Designing a nanobody against cytidine deaminase

A tyrosine on one helix of cytidine deaminase is the landmark of this site, offering a binder both an aromatic ring and backbone groups for hydrogen bonding. Every structure and outcome here is computed, and none has been measured.

The target: MTDELTRVAQEAKVRAYAPYSGFRVGAALETETGQVFSGCNVENASYGLTQCAERVALGAAVAAGYRRFRRLVIVADGEGAVAPCGACRQVLGEFGAGVEVWSFGDEGKRHWALADLYPEPFSRMDLEGVRDGEQPGAGDPETMRPTS

The starting nanobody: EVQLQASGGGLVQAGGSLRLSCAASGRTVSDVDMAWFRQAPGKEREFVTAIMRIYGYRSYTDSVKGRFTISRDNAKNTVYLEMNSLKPEDTAVYYCATNNGLRFGKLDYEATYDYWGQGTQVTVSS

Backbone model:
């Protein structure tokens, strides 16, 4: 393992809490300024409370004051690389679709731009039937960042 | 209101292949875990394979690894079981099952799944 993000994701994976599936996933999320945040999946008996690895990593990054990201690495058990879950595609897309995603299994790897993973994103208009042009803006509403 | 329709069973010679289908209504197959179980005559129903909604993770019982593949077609709201290199011991009624997406249970436990199809017979002749 020669890539720092992959190493961080692999270390996070081994700490995953996955008693129901046995399937461990680790994630490393890099900010545009080079900070790295990690996460692993945390399963819950209430399925809707299960946290995917990439959401945990994103939560850590946002809690530290970072909202702009450039790379995501996912490492998972099993031979094949997995794509980010559908909920995580939407959640990450909130912060910009320019994130590059790499995913590694034991034998396989896959790469995407995040925008290619959700060609028809879930939106307020799809739920409420509002007109085009009334969708919420995609701006960055905050300017605070840690100096770390 | 959740209904699962399993089909595609039949008689096949050992070494042959078969594809089972499980068409779902009342649930979107990508929003739930989907599983196949099987029951041979005189035996308890046993776990075969599952596809998890999160990450699309696929779990297989050891006796079918490398021979069976579960897959999901979201456009048809259908889950498939591709069975290759079939053996006489694969003879069973195959059931598809799904959970309601609210409780997360172990994928190989029957109690994890809230809804069950009627089953489709697979018979493998020697």
């Amino acid at each position: 393992m020669t890539d720092e993000l992959t190493r961080v994701a692999q270390e996070a994976k081994v700490r995953a809490y996955a008693p129901y599936s046995g399937f461990r996933v680790g994630a490393a999320l890099e900010t545009e300024t080079g900070q790295v945040f990690s996460g692993c999946n945390v399963e819950n008996a209430s399925y809707g409370l299960t946290q995917c690895a990439e959401r945990v990593a994103l939560g850590a990054a946002v809690a530290a004051g970072y909202r702009r990201f450039r790379r995501l690495v996912i490492v998972a058990d099993g031979e094949g690389a997995v794509a980010p879950c559908g909920a995580c595609r939407q959640v990450l897309g909130e912060f910009g679709a320019g994130v590059e995603v790499w995913s590694f299994g034991d034998e396989g790897k896959r790469h995407w731009a995040l925008a290619d993973l959700y060609p028809e994103p879930f939106s307020r208009m799809d739920l409420e039937g509002v007109r085009d042009g009334e969708q919420p803006g995609a701006g960055d509403p905050e300017t605070m960042r840690p100096t770390s | 209101e959740v209904q699962l329709q399993a089909s595609g069973g039949g008689l096949v010679q050992a070494g042959g292949s078969l594809r089972l289908s499980c068409a779902a209504s009342g649930r979107t197959v990508s929003d739930v875990d989907m599983a196949w179980f099987r029951q041979a005559p005189g035996k308890e129903r046993e776990f075969v394979t599952a596809i998890m909604r999160i990450y699309g993770y696929r779990s297989y019982t050891d006796s079918v690894k490398g021979r069976f593949t579960i897959s999901r077609d979201n456009a048809k709201n259908t889950v498939y079981l591709e069975m290759n290199s079939l053996k006489p011991e694969d003879t069973a009624v195959y059931y598809c099952a799904t959970n309601n997406g609210l409780r997360f249970g172990k994928l190989d436990y029957e109690a994890t799944y809230d809804y069950w199809g009627q089953g489709t017979q697979v018979t493998v002749s020697s």

Numbering is sequential along each chain, with no antibody scheme. At the start, the binder's CDR1, CDR2 and CDR3 loops all meet target Tyr47. Each variant is compared with the reference, the best design so far. Swaps are always in the binder.

1. With leucine in place of Asp33 and glutamate in place of Leu102, predicted binding about equals that of the reference. Leu33 in CDR1 still touches target Tyr47 but cannot keep the aspartate's hydrogen bond. Position 102 in CDR3 bonds to Tyr47 backbone to backbone, which may explain why it accepts such a different side chain. Neither swap is kept.

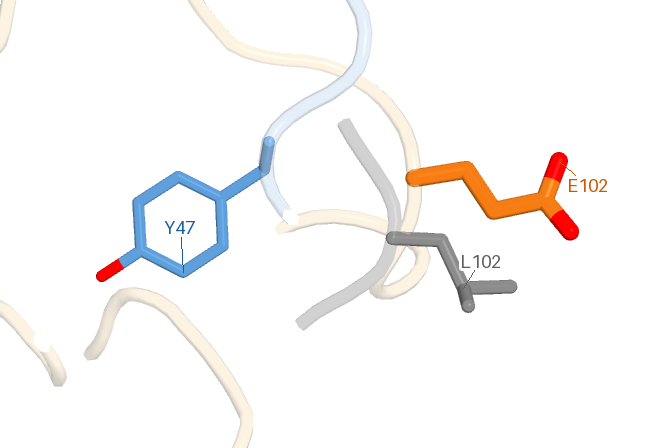
Glutamate in place of Leu102 beside target Tyr47, with the old side chain gray, the new one orange and the target blue. These views use one predicted model apiece and draw its polar contacts as dashes; only those that persist from model to model count as bonds in the text.

2. The variant with asparagine in place of Ile54 and histidine in place of Tyr57 is predicted to be a far worse binder. In the reference, these CDR2 residues lie against the target, Ile54 on Tyr47 and Thr50, and Tyr57 on Phe23. The variant has no reliable modelled position, so its contacts cannot tell us which swap is responsible.

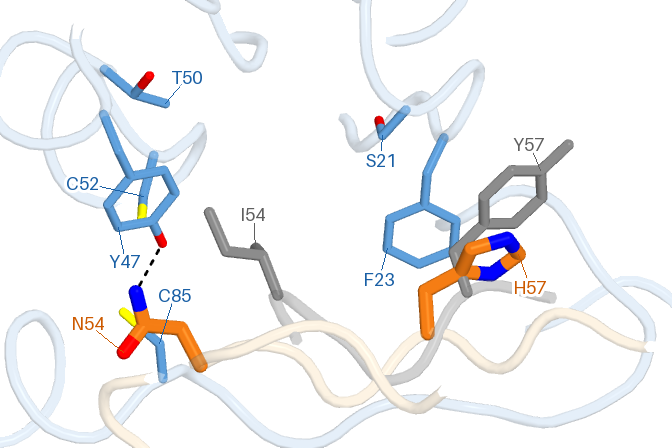
Asparagine in place of Ile54 and histidine in place of Tyr57, near target Phe23, Tyr47 and Thr50.

3. With histidine in place of Tyr57 and leucine in place of Phe104, the binder is expected to grip about as well, and the reference stands. His57 keeps a ring against target Phe23, which casts suspicion on Asn54 in the previous variant. Leu104 in CDR3 loses target Thr50 but retains Tyr20, Glu43, Ala45 and Tyr47, along with the backbone bond to Ala45.

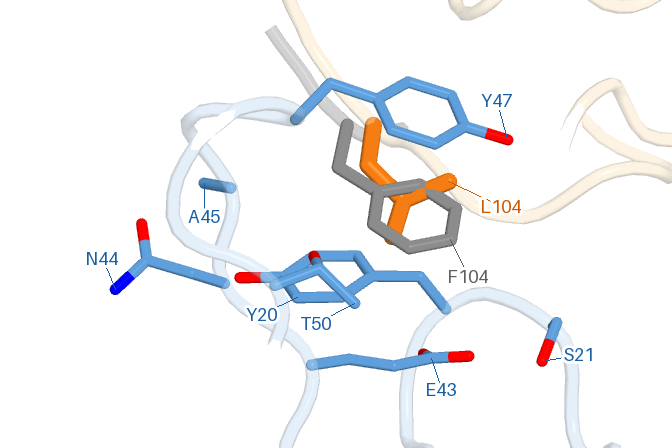
Leucine in place of Phe104, near target Tyr20, Glu43, Ala45, Tyr47 and Thr50.

4. With serine in place of Ile54 and alanine in place of Gly105, the predicted grip loosens sharply, and the complex becomes uncertain. Gly105 only grazed target Tyr20. A small polar residue at 54 again accompanies a large loss, suggesting that target Tyr47 and Thr50 prefer nonpolar bulk, although Ala105 may contribute.

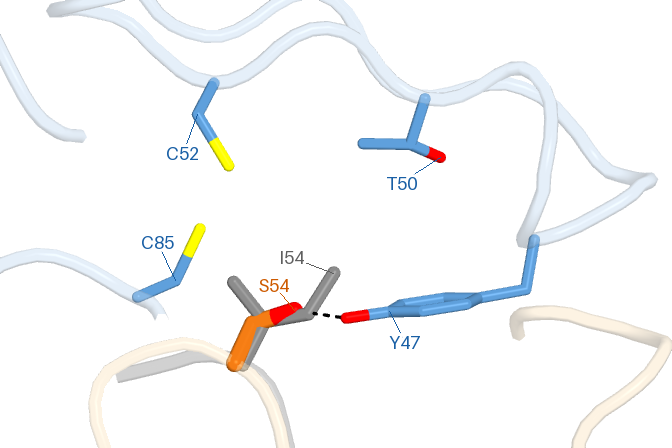
Serine in place of Ile54, near target Tyr47, Thr50 and Cys52.

5. With valine in place of Tyr57 and lysine in place of Arg103, computed binding is far weaker, and no dependable arrangement emerges. Arg103 only skimmed target Ala45 and Tyr47, and lysine preserves its charge. Losing the ring that met target Phe23 is the likelier cause, but it is not isolated.

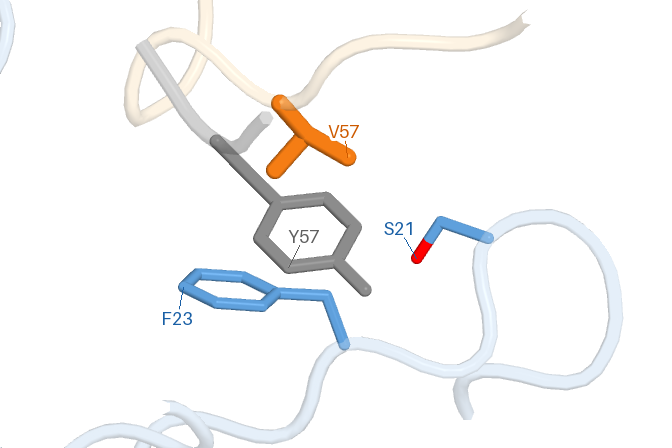
Valine in place of Tyr57, near target Ser21 and Phe23.

6. The variant with tyrosine in place of Ile54 and glutamate in place of Leu102 is predicted to be a better binder. Tyr54 keeps the isoleucine's contacts with target Tyr47 and Thr50, extends to Glu43 and hydrogen-bonds to Asn41. Glu102 preserves the backbone bond to target Tyr47, while binder Asp33 loses touch with it. The ring's longer reach plausibly helps, and both swaps enter the reference.

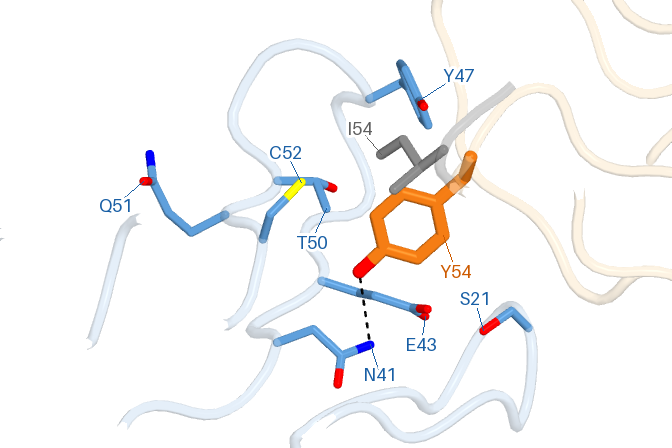
Tyrosine in place of Ile54, near target Asn41, Glu43, Tyr47 and Thr50.

7. With histidine in place of Tyr57 and alanine in place of Asp114, the modelled grip is about the same. Histidine again rests on target Phe23, and position 114 in CDR3 has no lasting target contact either way. Neither swap is carried forward.

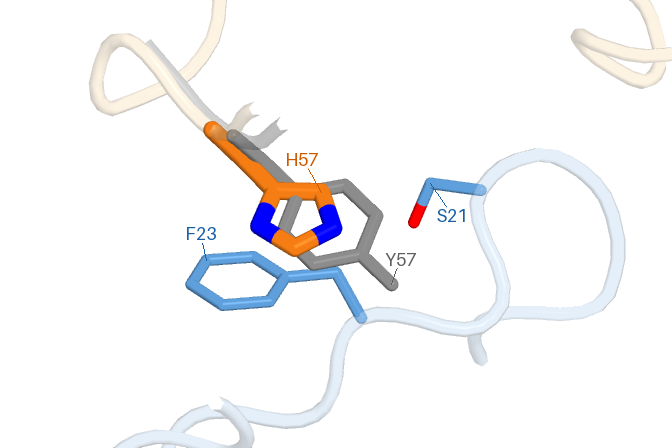
Histidine in place of Tyr57, near target Ser21 and Phe23.

8. With histidine in place of Tyr55 and glycine in place of Tyr57, the expected grip loosens greatly, and the binder cannot be placed with confidence. Tyr55 in CDR2 had nestled among target Phe23, Val25, Cys52 and Val82, hydrogen-bonding to Glu54 and the Ala53 backbone. Histidine is probably too short to do both jobs, and glycine also removes the other ring on Phe23.

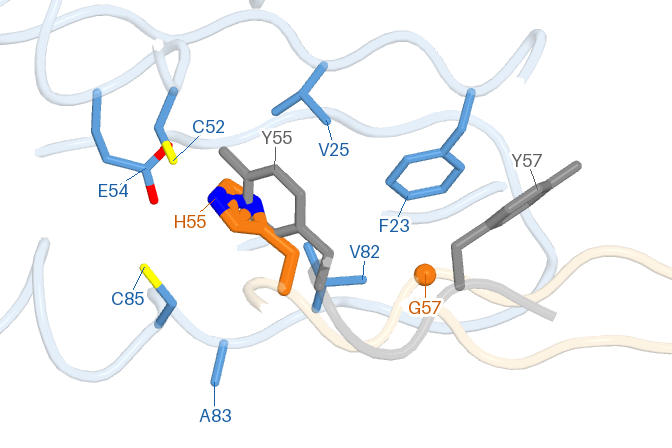
Histidine in place of Tyr55 and glycine in place of Tyr57, near target Phe23, Val25, Cys52, Glu54 and Val82.

9. With glycine in place of Arg53 and histidines in place of Tyr54 and Tyr57, predicted binding is weaker, and the binder's placement is unclear. Arg53 and Tyr54 both lay against target Tyr47. Since His57 has been tolerated, reduced coverage of Tyr47 is a reasonable guess.

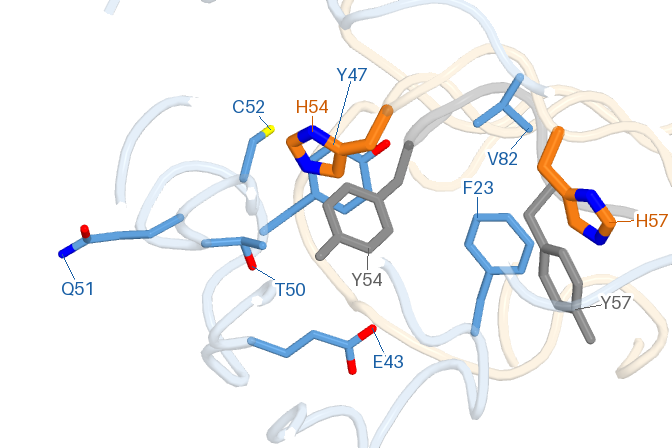
Histidines in place of Tyr54 and Tyr57, near target Phe23, Glu43, Tyr47 and Thr50.

10. The variant with leucine in place of Asp33, lysine in place of Arg53 and aspartate in place of Gly56 is computed to be a better binder. Positions 33 and 56 make no persistent target contact before or after, and Lys53 touches target Tyr47 less than arginine did. The gain may be indirect: binder Val32 now meets Tyr47, and Tyr54 adds a hydrogen bond to target Glu43 and contact with Cys52. All three swaps join the reference.

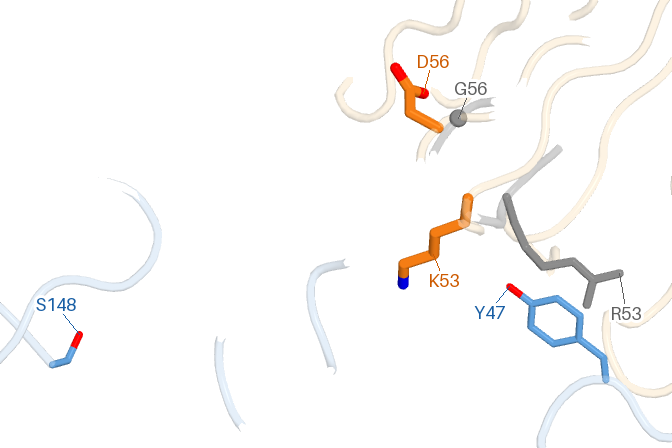
Lysine in place of Arg53 and aspartate in place of Gly56, with target Tyr47 and Ser148.

11. With arginines in place of Lys53 and Tyr54, the binder is predicted to grip far worse. Position 53 merely brushes target Tyr47 either way. Arg54 still lies along target Tyr47, Thr50 and Cys52, but loses the bonds to Asn41 and Glu43 and brings its positive charge close to target Arg55. Repulsion probably contributes to the loss.

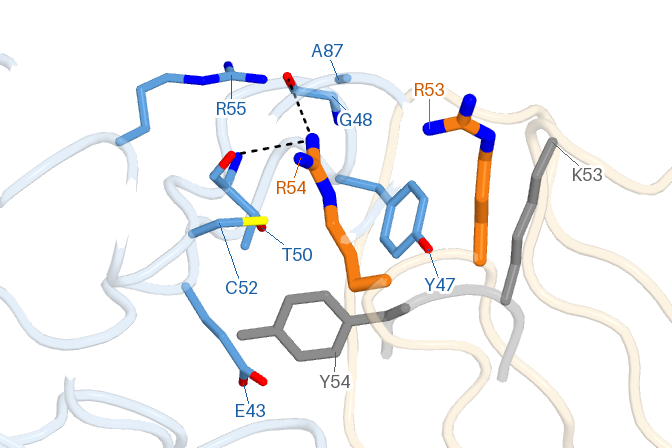
Arginines in place of Lys53 and Tyr54, near target Tyr47, Thr50, Cys52 and Arg55.

12. With phenylalanines in place of Tyr54 and Gly105, the modelled grip neither tightens nor loosens, so the reference stays. Phe54 gives up the hydrogen bonds to target Asn41 and Glu43 but still covers Tyr47, Thr50 and Cys52. Position 105 continues to graze target Tyr20. This suggests that the ring at 54 matters more than its hydroxyl.

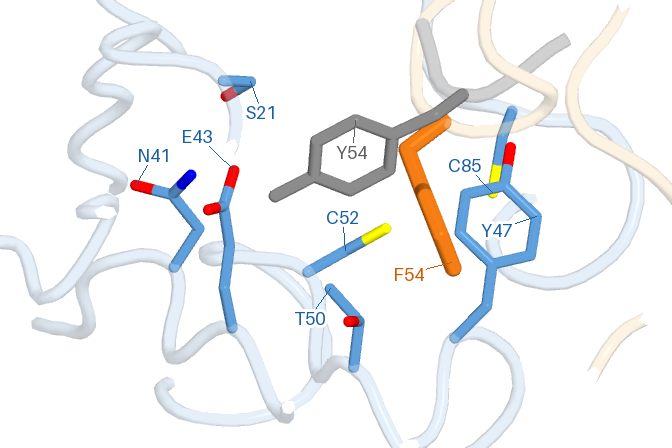
Phenylalanine in place of Tyr54, near target Asn41, Glu43, Tyr47, Thr50 and Cys52.

13. With valine in place of Tyr54 and isoleucine in place of Phe104, expected binding is far weaker. Val54 reaches only target Thr50. Ile104 keeps the backbone bond to target Ala45 but loses Ser21, Glu43 and Thr50. Shrinking both side chains probably leaves this shared patch underfilled.

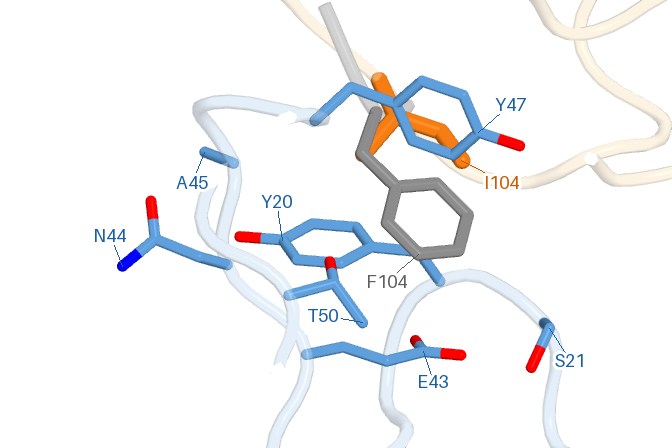
Isoleucine in place of Phe104, near target Tyr20, Ser21, Glu43, Ala45 and Thr50.

14. The variant with histidine in place of Tyr57, threonine in place of Arg58 and glutamate in place of Tyr109 is predicted to be a worse binder. His57 keeps target Phe23 but loses Ser21, which Tyr57 touches in this reference. Positions 58 and 109 have no regular target contact, so the contacts explain little of the decline.

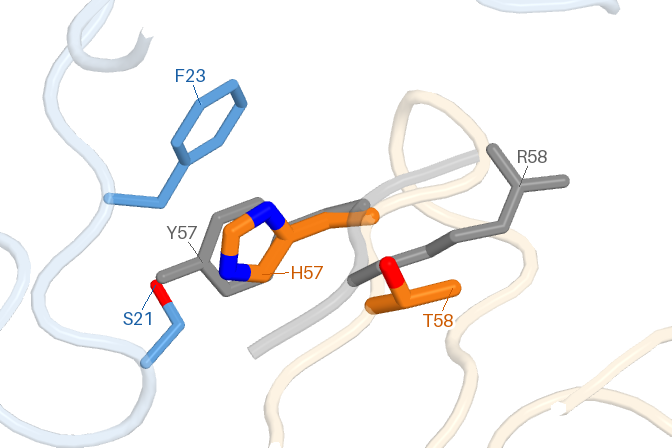
Histidine in place of Tyr57 and threonine in place of Arg58, near target Ser21 and Phe23.

15. With arginine in place of Tyr55, phenylalanine in place of Tyr57 and alanine in place of Gly105, the computed grip is far worse, and no trustworthy complex results. Phe57 retains a ring, and Gly105 had little contact to lose. Arginine could in principle pair with target Glu54, but probably fits poorly among Phe23, Val25 and the cysteines that surrounded Tyr55. The other swaps may share the blame.

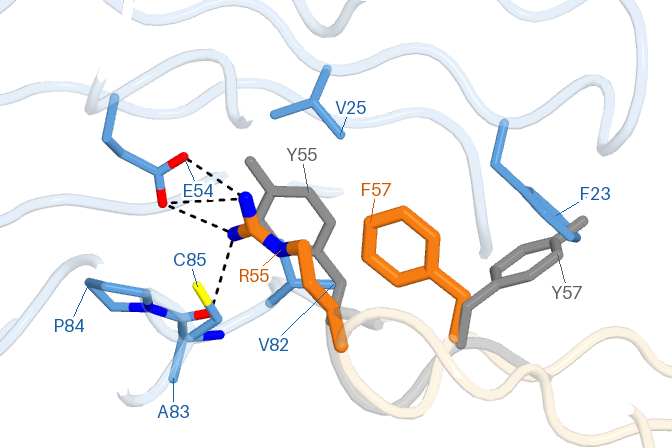
Arginine in place of Tyr55 and phenylalanine in place of Tyr57, near target Phe23, Val25, Glu54 and Cys85.

16. With asparagines in place of Glu102 and Phe104, the predicted grip tightens. Both positions keep their backbone bonds, to target Tyr47 and Ala45 respectively, and Asn102 adds a backbone hydrogen bond involving Ser46. Asn104 loses target Ser21, Glu43 and Thr50, but stays against Tyr20, Ala45 and Tyr47 and bonds to the Asn44 backbone. These new bonds may outweigh the lost packing and the loss of Tyr54's bonds to target Asn41 and Glu43. Both swaps are kept.

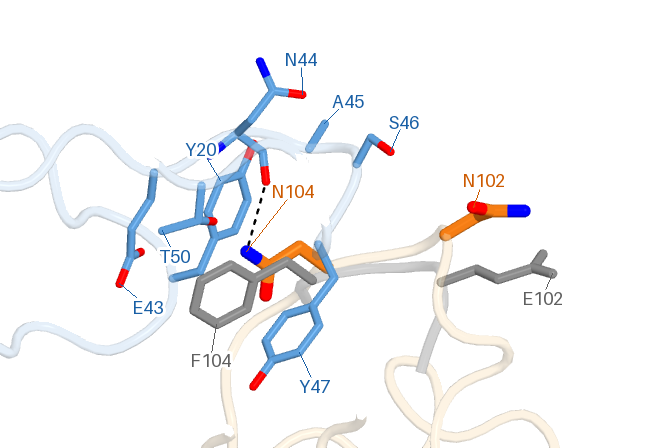
Asparagines in place of Glu102 and Phe104, near target Tyr20, Asn44, Ala45, Ser46 and Tyr47.

Variant 16 is the best design overall, with a confidently modelled interface and far better predicted binding than the start. It carries Leu33, Lys53, Tyr54, Asp56, Asn102 and Asn104.

Its sequence: EVQLQASGGGLVQAGGSLRLSCAASGRTVSDVLMAWFRQAPGKEREFVTAIMKYYDYRSYTDSVKGRFTISRDNAKNTVYLEMNSLKPEDTAVYYCATNNGNRNGKLDYEATYDYWGQGTQVTVSS

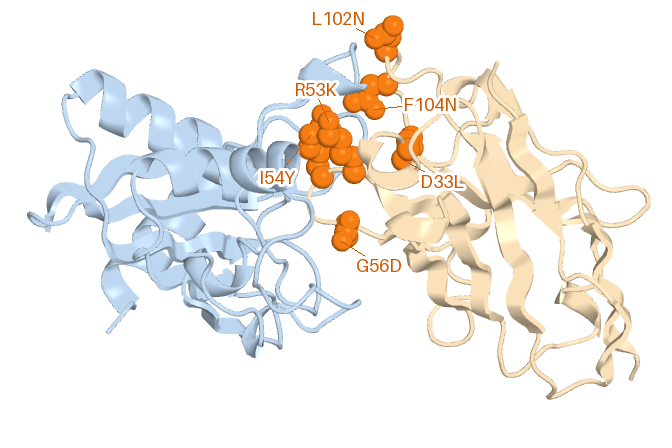
The final complex, with the target pale blue, the binder pale orange and side chains that differ from the start as orange spheres.

The predictions favor a binder that surrounds target Tyr47, here with Leu33, Lys53, Tyr54 and CDR3. Binder position 54 does best with a large, uncharged aromatic ring across target Tyr47, Thr50 and Cys52. Position 55 favors tyrosine, which combines packing near target Phe23 and Val25 with hydrogen bonds to Glu54 and the Ala53 backbone. Position 57 favors a ring against target Phe23, with tyrosine the safest choice. Positions 102 and 104 hold the target's backbone from Asn44 to Tyr47, where a pair of asparagines fares best.

The predictions argue against small side chains at 54, a positive charge there near target Arg55, replacing binder Tyr55, and removing the ring at 57. Because every variant combines swaps, these preferences for individual positions remain inferences.